The surface covered by this antibody Fv combined hydrophobic side chains with charged ones, spread over helices and adjoining loops. It belonged to a Cytophagales transcriptional regulator with an XRE-family helix-turn-helix domain.

Target sequence: MYIGSKLRKLRDQRRISTREIADKAGIAQSTYLDWEQDKTSPRLKNFAKLAEAFQLSPKELMDYLLDGKGEETLRS

Starting design: VH: QVQLVQSGAEVKKPGSSVKVSCKASGYNFTRYEMNWVRQAPGQGLEWMGWILLLFGWIYYNPKFKGRVTITADKSTSTAYMELSSLRSEDTAVYYCAREKFGYGMDYWGQGTTVTVSS VL: DIVMTQSPDSLAVSLGERATINCRSSQSLSYSNNNNYLEWYQQKPGQPPKLLIYKASNRFSGVPDRFSGSGSGTDFTLTISSLQAEDVAVYYCFHNNLFQPTFGGGTKVEIK

Predicted structure:
């Protein structure tokens, strides 16, 4: 599963640290870092918290992470 | 090219279980949500749950809590929905439907009729 | 829980005339990016539903331009600008949410 680089890009666009996004989401920084490094995958409830912290709907974050495109439209 | 093919019709007795299959082809099975939706005769559509295999996520409509189990097999690109403790009101057509990340359920299976009768 | 309420339950419209179907949610469907995750589906007897509209106002590929969706927040509308014979069906709105996906009760459209 390869979402870590997309997560880092999204965070970089908002110019915030890993500690800041983890704090906003109410997630341990080490857990968030594991996602950015592709060591683990987020569980559904943590994913929803992360989406809220990025000010996105869960469906928008899914679209971004799973489509293979940064800010661009979804591809099947 | 995208195709969802469901298992055949079932006649079941009250108290038994049914397991409906949905074989997917023509796309990356693990990267899209698979929804299960049912429709009782003369009634509207009712969402039952979804699975996203890539993250191992499964979510159920609370109405069916404890009775519905959704699974998938990556090697065969097949999703399954099992409904236990069947009652007559579970008589319905059961559909699988692929979802494209908030862009809607764009491909649907042909439906599987499940009849629960004594 | 989000409740989706459609009105009317049924609608009879003359060929070539406008059909209007309403869907109301018990909670706002808007998100911070202004997307409204509401979809419209068409279902003919003996067939699975077909996607017409996603994100409130976007027509799905191959859907005729006589179908349009509008609205935001809690109030949404599907409009068929010039009803055709093949448009006789039941229409459903659907709230597309990760945790609370919910169909409306449906609206049957018939030729008057």
């Amino acid at each position: 599963m390869y979402i870590g680089s997309k997560l880092r890009k999204l965070r970089d666009q908002r110019r915030i640290s890993t500690r800041e996004i983890a704090d906003k989401a109410g997630i341990a920084q080490s857990t968030y870092l594991d996602w950015e490094q592709d060591k683990t995958s987020p569980r559904l409830k943590n994913f929803a918290k992360l989406a809220e912290a990025f000010q996105l709907s869960p469906k928008e974050l899914m679209d971004y992470l799973l489509d293979g495109k940064g800010e661009e439209t979804l591809r099947s | 090219q995208v195709q969802l093919v469901q298992s055949g019709a079932e006649v079941k007795k009250p108290g038994s279980s049914v397991k409906v299959s949905c074989k997917a082809s023509g796309y990356n099975f693990t990267r899209y949500e698979m929804n299960w939706v049912r429709q009782a005769p003369g009634q509207g559509l009712e969402w039952m749950g979804w699975i996203l295999l890539l993250f191992g996520w499964i979510y159920y409509n609370p109405k069916f809590k404890g009775r519905v189990t959704i699974t998938a097999d990556k090697s065969t690109s097949t999703a399954y929905m099992e409904l236990s403790s069947l009652r007559s009101e579970d008589t319905a057509v059961y559909y699988c439907a692929r979802e494209k990340f908030g862009y809607g359920m764009d491909y649907w299976g042909q439906g599987t009729t499940v009849t629960v009768s004594s | 829980d989000i409740v989706m309420t459609q009105s009317p339950d049924s609608l009879a419209v003359s060929l070539g005339e406008r059909a209007t179907i309403n869907c109301r949610s018990s909670q706002s469907l808007s998100y911070s990016n202004n997307n409204n995750y509401l979809e419209w589906y068409q279902q003919k007897p003996g067939q699975p539903p077909k996607l017409l509209i996603y994100k409130a106002s976007n027509r799905f590929s191959g859907v005729p331009d006589r179908f349009s969706g509008s609205g935001s927040g809690t109030d949404f509308t599907l409009t068929i600008s010039s009803l055709q014979a093949e448009d006789v069906a039941v229409y459903y709105c659907f709230h597309n949410n990760l945790f609370q996906p919910t169909f409306g009760g449906g609206t049957k459209v018939e030729i008057k």

All structures and effects on binding here were computed predictions, not measurements. Binder residues are marked VH or VL and numbered sequentially along each chain; unmarked residues are the target's.

The first variant, VH Phe101→Met, VH Tyr103→Arg and VL Tyr37→Lys, was likely detrimental to binding relative to the starting design. The arginine formed salt bridges with Asp63 and Asp67, but the methionine lost the ring's packing on Asp63 and Leu66, and the lysine lost a hydrogen bond to Ser57. Those losses perhaps outweighed the new charge pairs.

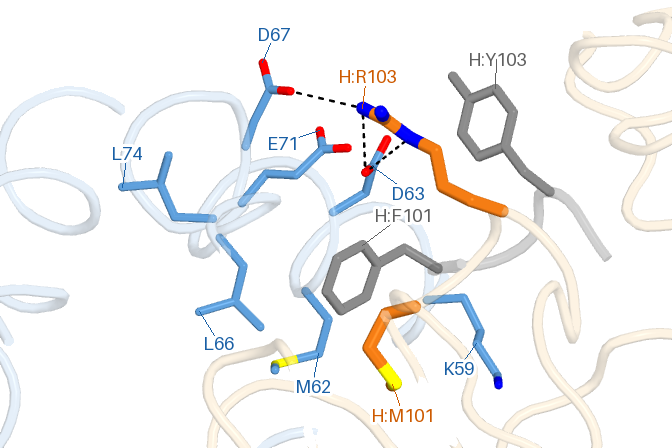
VH Phe101→Met and VH Tyr103→Arg near Met62, Asp63, Leu66 and Asp67, with old side chains gray, new ones orange and target residues blue. Here and below, any dashes link polar atoms that lie close in one sampled model; some don't hold up in repeat predictions, and the text doesn't count them.

Once VH Trp57→Asp, VL Asn96→Tyr and VL Leu98→Arg were introduced, the predicted interaction weakened sharply. No reliable pose emerged. The tryptophan and leucine had both covered Leu44 and Met62, where burying charges would presumably be costly, and the asparagine had hydrogen-bonded to Lys59.

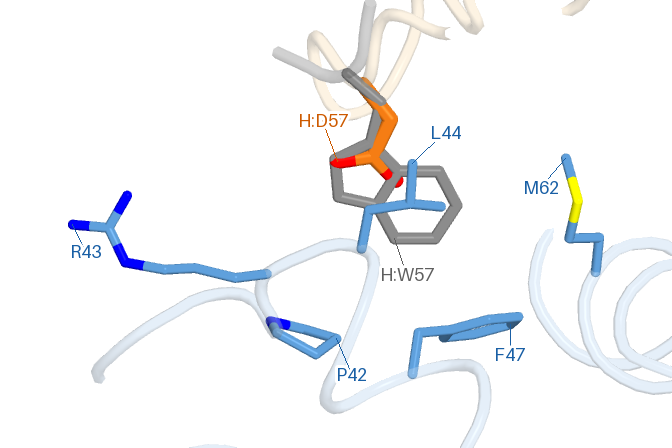
VH Trp57→Asp laid onto the earlier pose, beside Leu44, Phe47 and Met62.

For VH Arg31→Tyr, VH Trp50→Ile and VH Trp57→Tyr, binding was expected to be far weaker than the working design's. VH Tyr57 kept the tryptophan's contacts, but VH Ile50 lost Leu44 and VH Tyr31 lost a hydrogen bond to the Leu66 backbone. The pose shifted, breaking the salt bridges from VH Glu33 and VH Glu99 to Lys59.

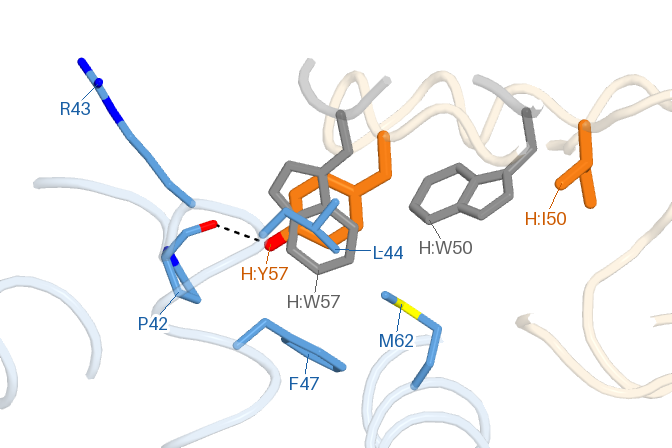
VH Trp57→Tyr and VH Trp50→Ile near Pro42, Leu44 and Phe47.

The binder with VH Tyr59→Pro, VL Tyr37→Phe and VL Phe99→Thr was a comparable predicted hit and was not kept. In a shifted pose, the proline still packed on Leu44, the phenylalanine lacked the hydroxyl that had bonded to Ser57, and the threonine left Ala48. The contacts did not explain why these losses were tolerated.

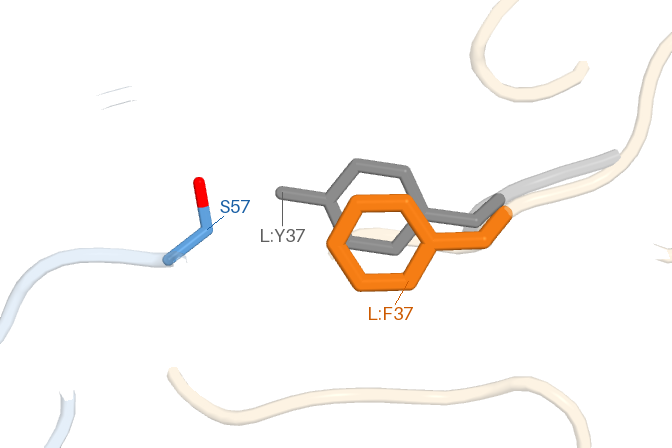
VL Tyr37→Phe beside Ser57, with the old binder laid onto the new pose.

The VH Gly102→Thr variant seemed, in the model, to bind more strongly, and became the working design. Glycine had only grazed Lys59, whereas threonine packed on Lys59 and Glu60 and hydrogen-bonded to Asp63. A small side chain with a hydroxyl apparently suited this polar gap.

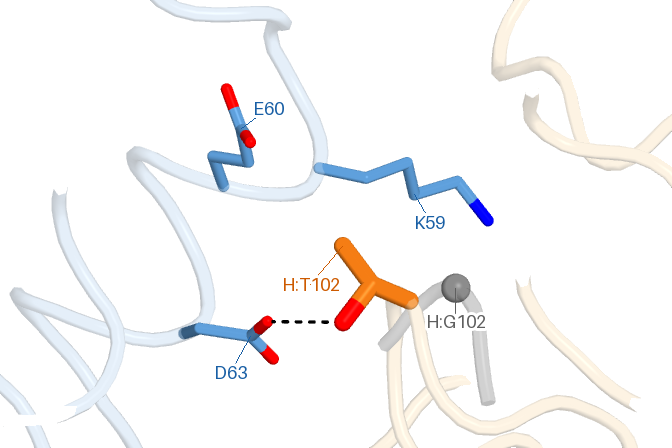
VH Gly102→Thr among Lys59, Glu60 and Asp63.

In the model, VL Asn35→Ala left the binder about as good at binding, and the working design stood. A hydrogen bond to Glu60 disappeared, perhaps cheaply because VL Asn33 and VL Tyr37 also bonded to that carboxylate.

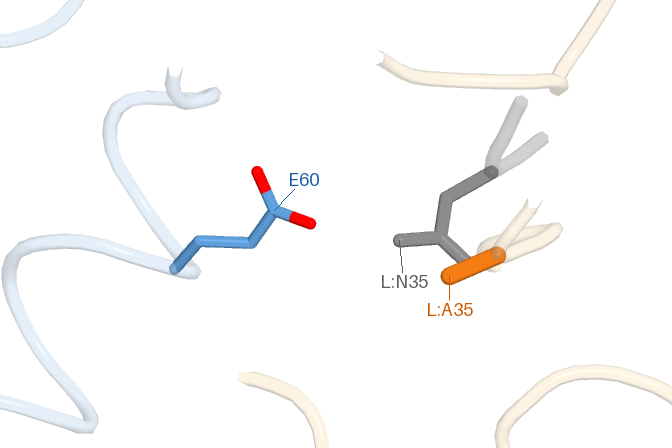
VL Asn35→Ala beside Glu60.

Together, VH Trp57→Val, VH Phe101→Tyr and VL Tyr31→Met were likely very detrimental to binding. The pose was too uncertain to read. Valine could hardly replace the tryptophan's coverage of Pro42, Arg43, Leu44, Phe47 and Met62, though the other edits also altered rings that had packed on the target.

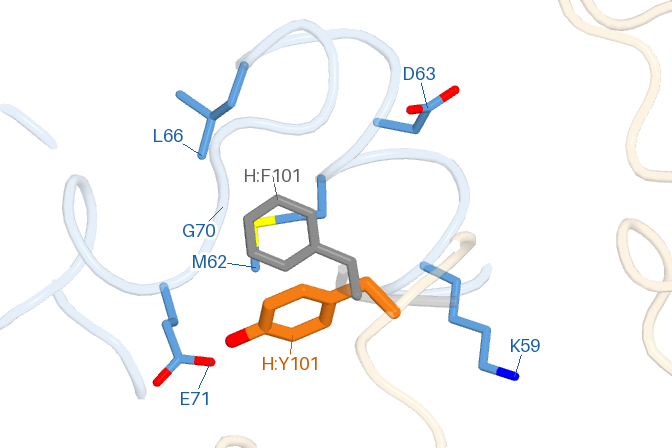
VH Phe101→Tyr near Met62, Asp63 and Leu66.

With VH Tyr103→Arg, VL Asn35→Ala and VL Asn97→Asp, the predicted interaction strengthened, and all three were carried forward. The tyrosine had by then only brushed Asp63; arginine made a salt bridge with Asp67, which also gained contacts from VH Tyr32 and VH Phe101. The alanine had been neutral alone and the aspartate scarcely reached Lys59, so the arginine was a plausible but unproven cause.

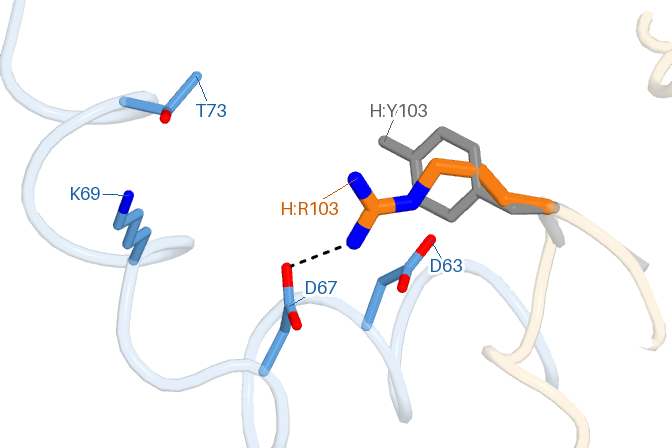
VH Tyr103→Arg near Asp63 and Asp67.

For VH Arg31→Tyr, VH Phe55→His and VH Glu99→Ser, much weaker binding was expected. The pose moved, and the hydrogen bond from VH position 31 to Leu66 and the salt bridge from VH position 99 to Lys59 vanished. The more polar histidine made little contact where phenylalanine had packed on Met1, Ile3, Ser41, Pro42 and Leu66.

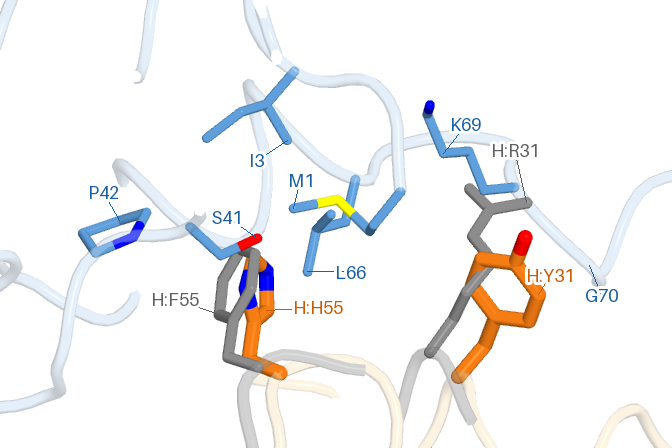
VH Phe55→His and VH Arg31→Tyr near Ile3, Leu66, Lys69 and Gly70.

The binder with VH Leu54→Ala, VH Lys100→Arg and VL Tyr37→His was a stronger predicted hit and became the working design. The arginine formed a salt bridge with Asp67, which lysine had hardly reached. The alanine packed on Leu66 instead of Met1, and the histidine kept the Ser57 hydrogen bond while releasing Glu60. Better charge pairing may have helped, but no edit was isolated.

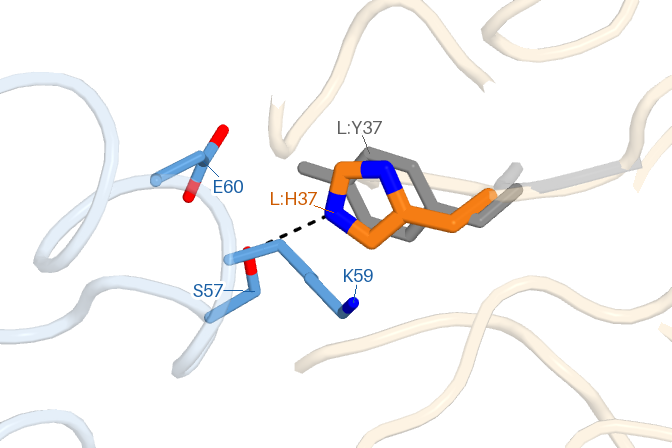
VL Tyr37→His near Ser57, Lys59 and Glu60.

The variant with VH Asn28→Thr, VL Asn96→Gln and VL Leu98→Ala seemed, by prediction, to bind less strongly. VH position 28 made no lasting contact either way. Glutamine lost the hydrogen bond to Lys59, and alanine kept Pro58 but gave up Leu44, Lys59 and Met62, probably leaving hydrophobic surface poorly covered.

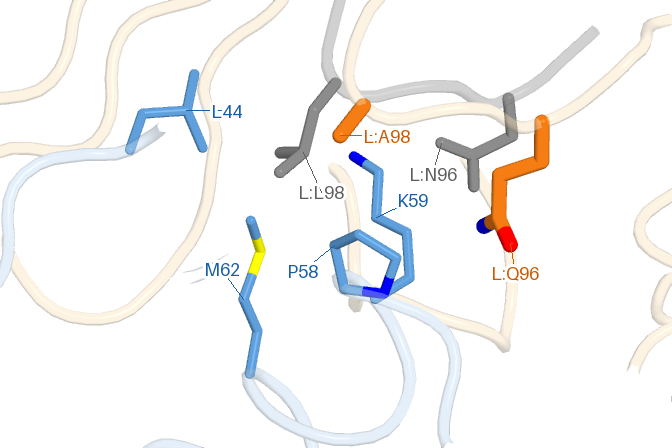
VL Leu98→Ala and VL Asn96→Gln near Leu44, Pro58, Lys59 and Met62.

In the model, VH Tyr27→Phe, VH Trp57→Lys and VL Tyr31→Asp left the binder far worse at binding. No dependable pose was found. VH Tyr27 had made no steady contact, so suspicion fell on the charges replacing rings that had covered the Leu44 patch and Ser57 and Pro58.

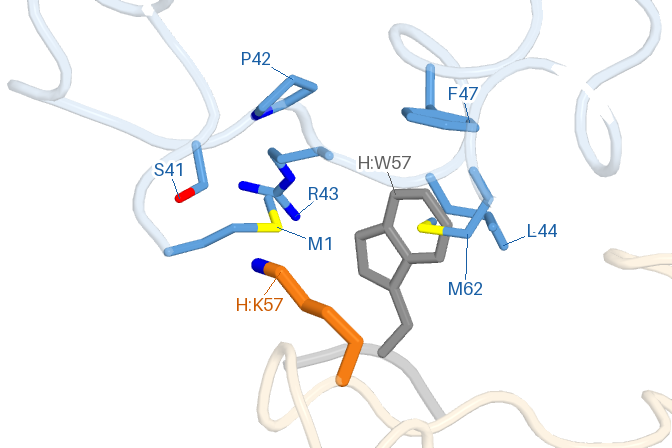
VH Trp57→Lys near Pro42, Leu44, Phe47 and Met62.

The edits VH Arg31→Gly, VH Ala54→Ile and VH Phe55→Asp were likely highly detrimental to binding. Isoleucine still packed on Leu66, but glycine lost the hydrogen bond to its backbone. Aspartate, presumably ill suited to nonpolar neighbors, abandoned Ile3, Pro42, Phe47 and Leu66 and packed only on Met1.

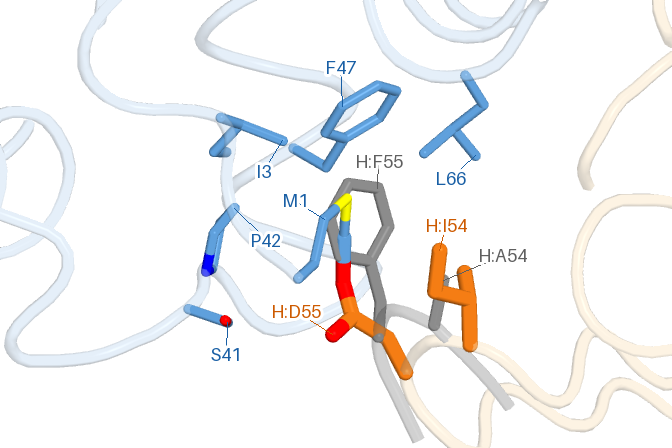
VH Phe55→Asp and VH Ala54→Ile near Met1, Ile3, Phe47 and Leu66.

After VH Gly26→Leu, VH Tyr27→Arg and VH Glu99→Gln, the predicted interaction persisted essentially unaltered, and the edits were not kept. Glutamine gave up the salt bridge to Lys59. The leucine newly reached Thr73, and the arginine packed on Glu72 and Leu74 with a backbone hydrogen bond to Glu72, possibly offsetting that loss.

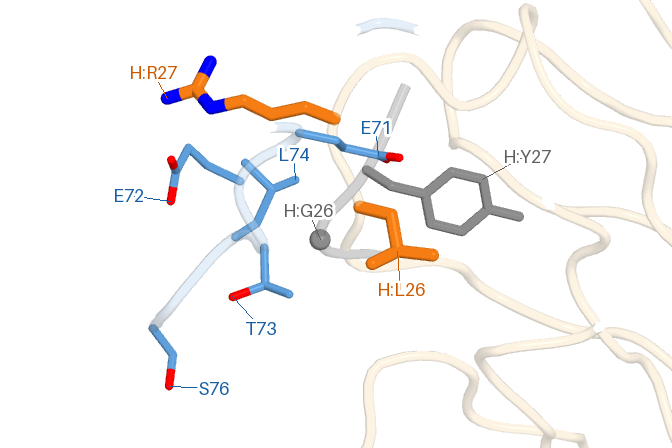
VH Tyr27→Arg and VH Gly26→Leu near Glu72, Thr73 and Leu74.

For VH Ala54→Pro, VH Phe101→Met and VL Asn33→Thr, binding was expected to be far weaker. Proline preserved the Leu66 contact and threonine the Glu60 hydrogen bond. Methionine, however, lost Leu66 and Asp67, and the VH Tyr32 bond to Asp67 broke, suggesting that this site preferred a broad ring, although proline might also have strained its loop.

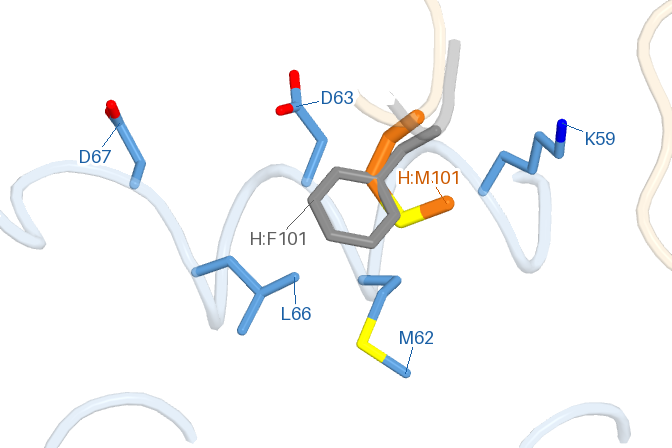
VH Phe101→Met near Met62, Asp63, Leu66 and Asp67.

The binder with VH Phe55→His, VH Trp57→Leu and VH Arg100→Leu was a much weaker predicted hit. In a displaced pose, histidine packed only on Leu66, VH Leu57 lost the hydrogen bond to the Pro42 backbone and most of the packing, and VH Leu100 traded the Asp67 salt bridge for contact with Glu71.

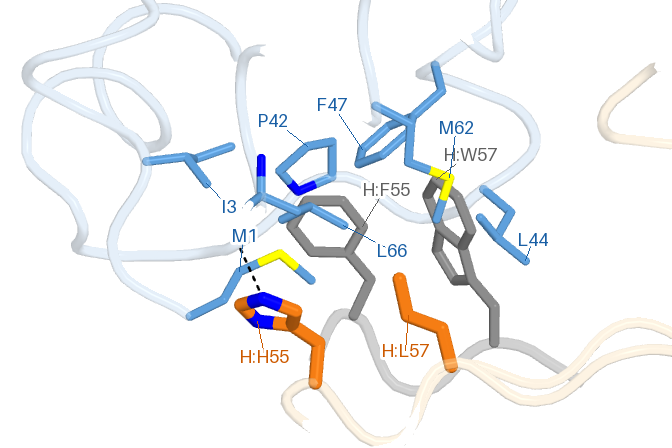
VH Trp57→Leu and VH Phe55→His near Pro42, Leu44, Phe47 and Leu66.

The best design overall carried VH Leu54→Ala, VH Lys100→Arg, VH Gly102→Thr, VH Tyr103→Arg, VL Asn35→Ala, VL Tyr37→His and VL Asn97→Asp. It was predicted to bind far better than the start, with a confidently modelled interface.

Final design: VH: QVQLVQSGAEVKKPGSSVKVSCKASGYNFTRYEMNWVRQAPGQGLEWMGWILLAFGWIYYNPKFKGRVTITADKSTSTAYMELSSLRSEDTAVYYCARERFTRGMDYWGQGTTVTVSS VL: DIVMTQSPDSLAVSLGERATINCRSSQSLSYSNNANHLEWYQQKPGQPPKLLIYKASNRFSGVPDRFSGSGSGTDFTLTISSLQAEDVAVYYCFHNDLFQPTFGGGTKVEIK

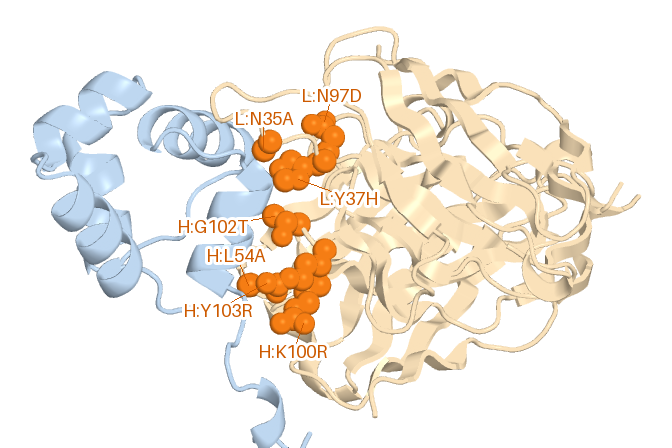
The final complex, with the target pale blue, the binder pale orange and side chains that differ from the start as orange spheres.

The predictions favored large hydrophobic side chains over Ile3, Pro42, Leu44, Phe47, Met62 and Leu66, supplied by VH Phe55, VH Trp57, VH Phe101 and VL Leu98. Around that core they favored matched polar partners: arginines at VH 100 and 103 for Asp67, threonine at VH 102 for Asp63, and VH Arg31 for the Leu66 backbone. Lys59 was served by VH Glu33, VH Glu99 and VL Asn96, while the VL Asn35 bond to Glu60 appeared dispensable.

They disfavored shrinking the core side chains, putting charges in their place, or giving up Lys59's partners without compensation. Because those edits came in groups, the overall pattern was better supported than any single residue's share in it.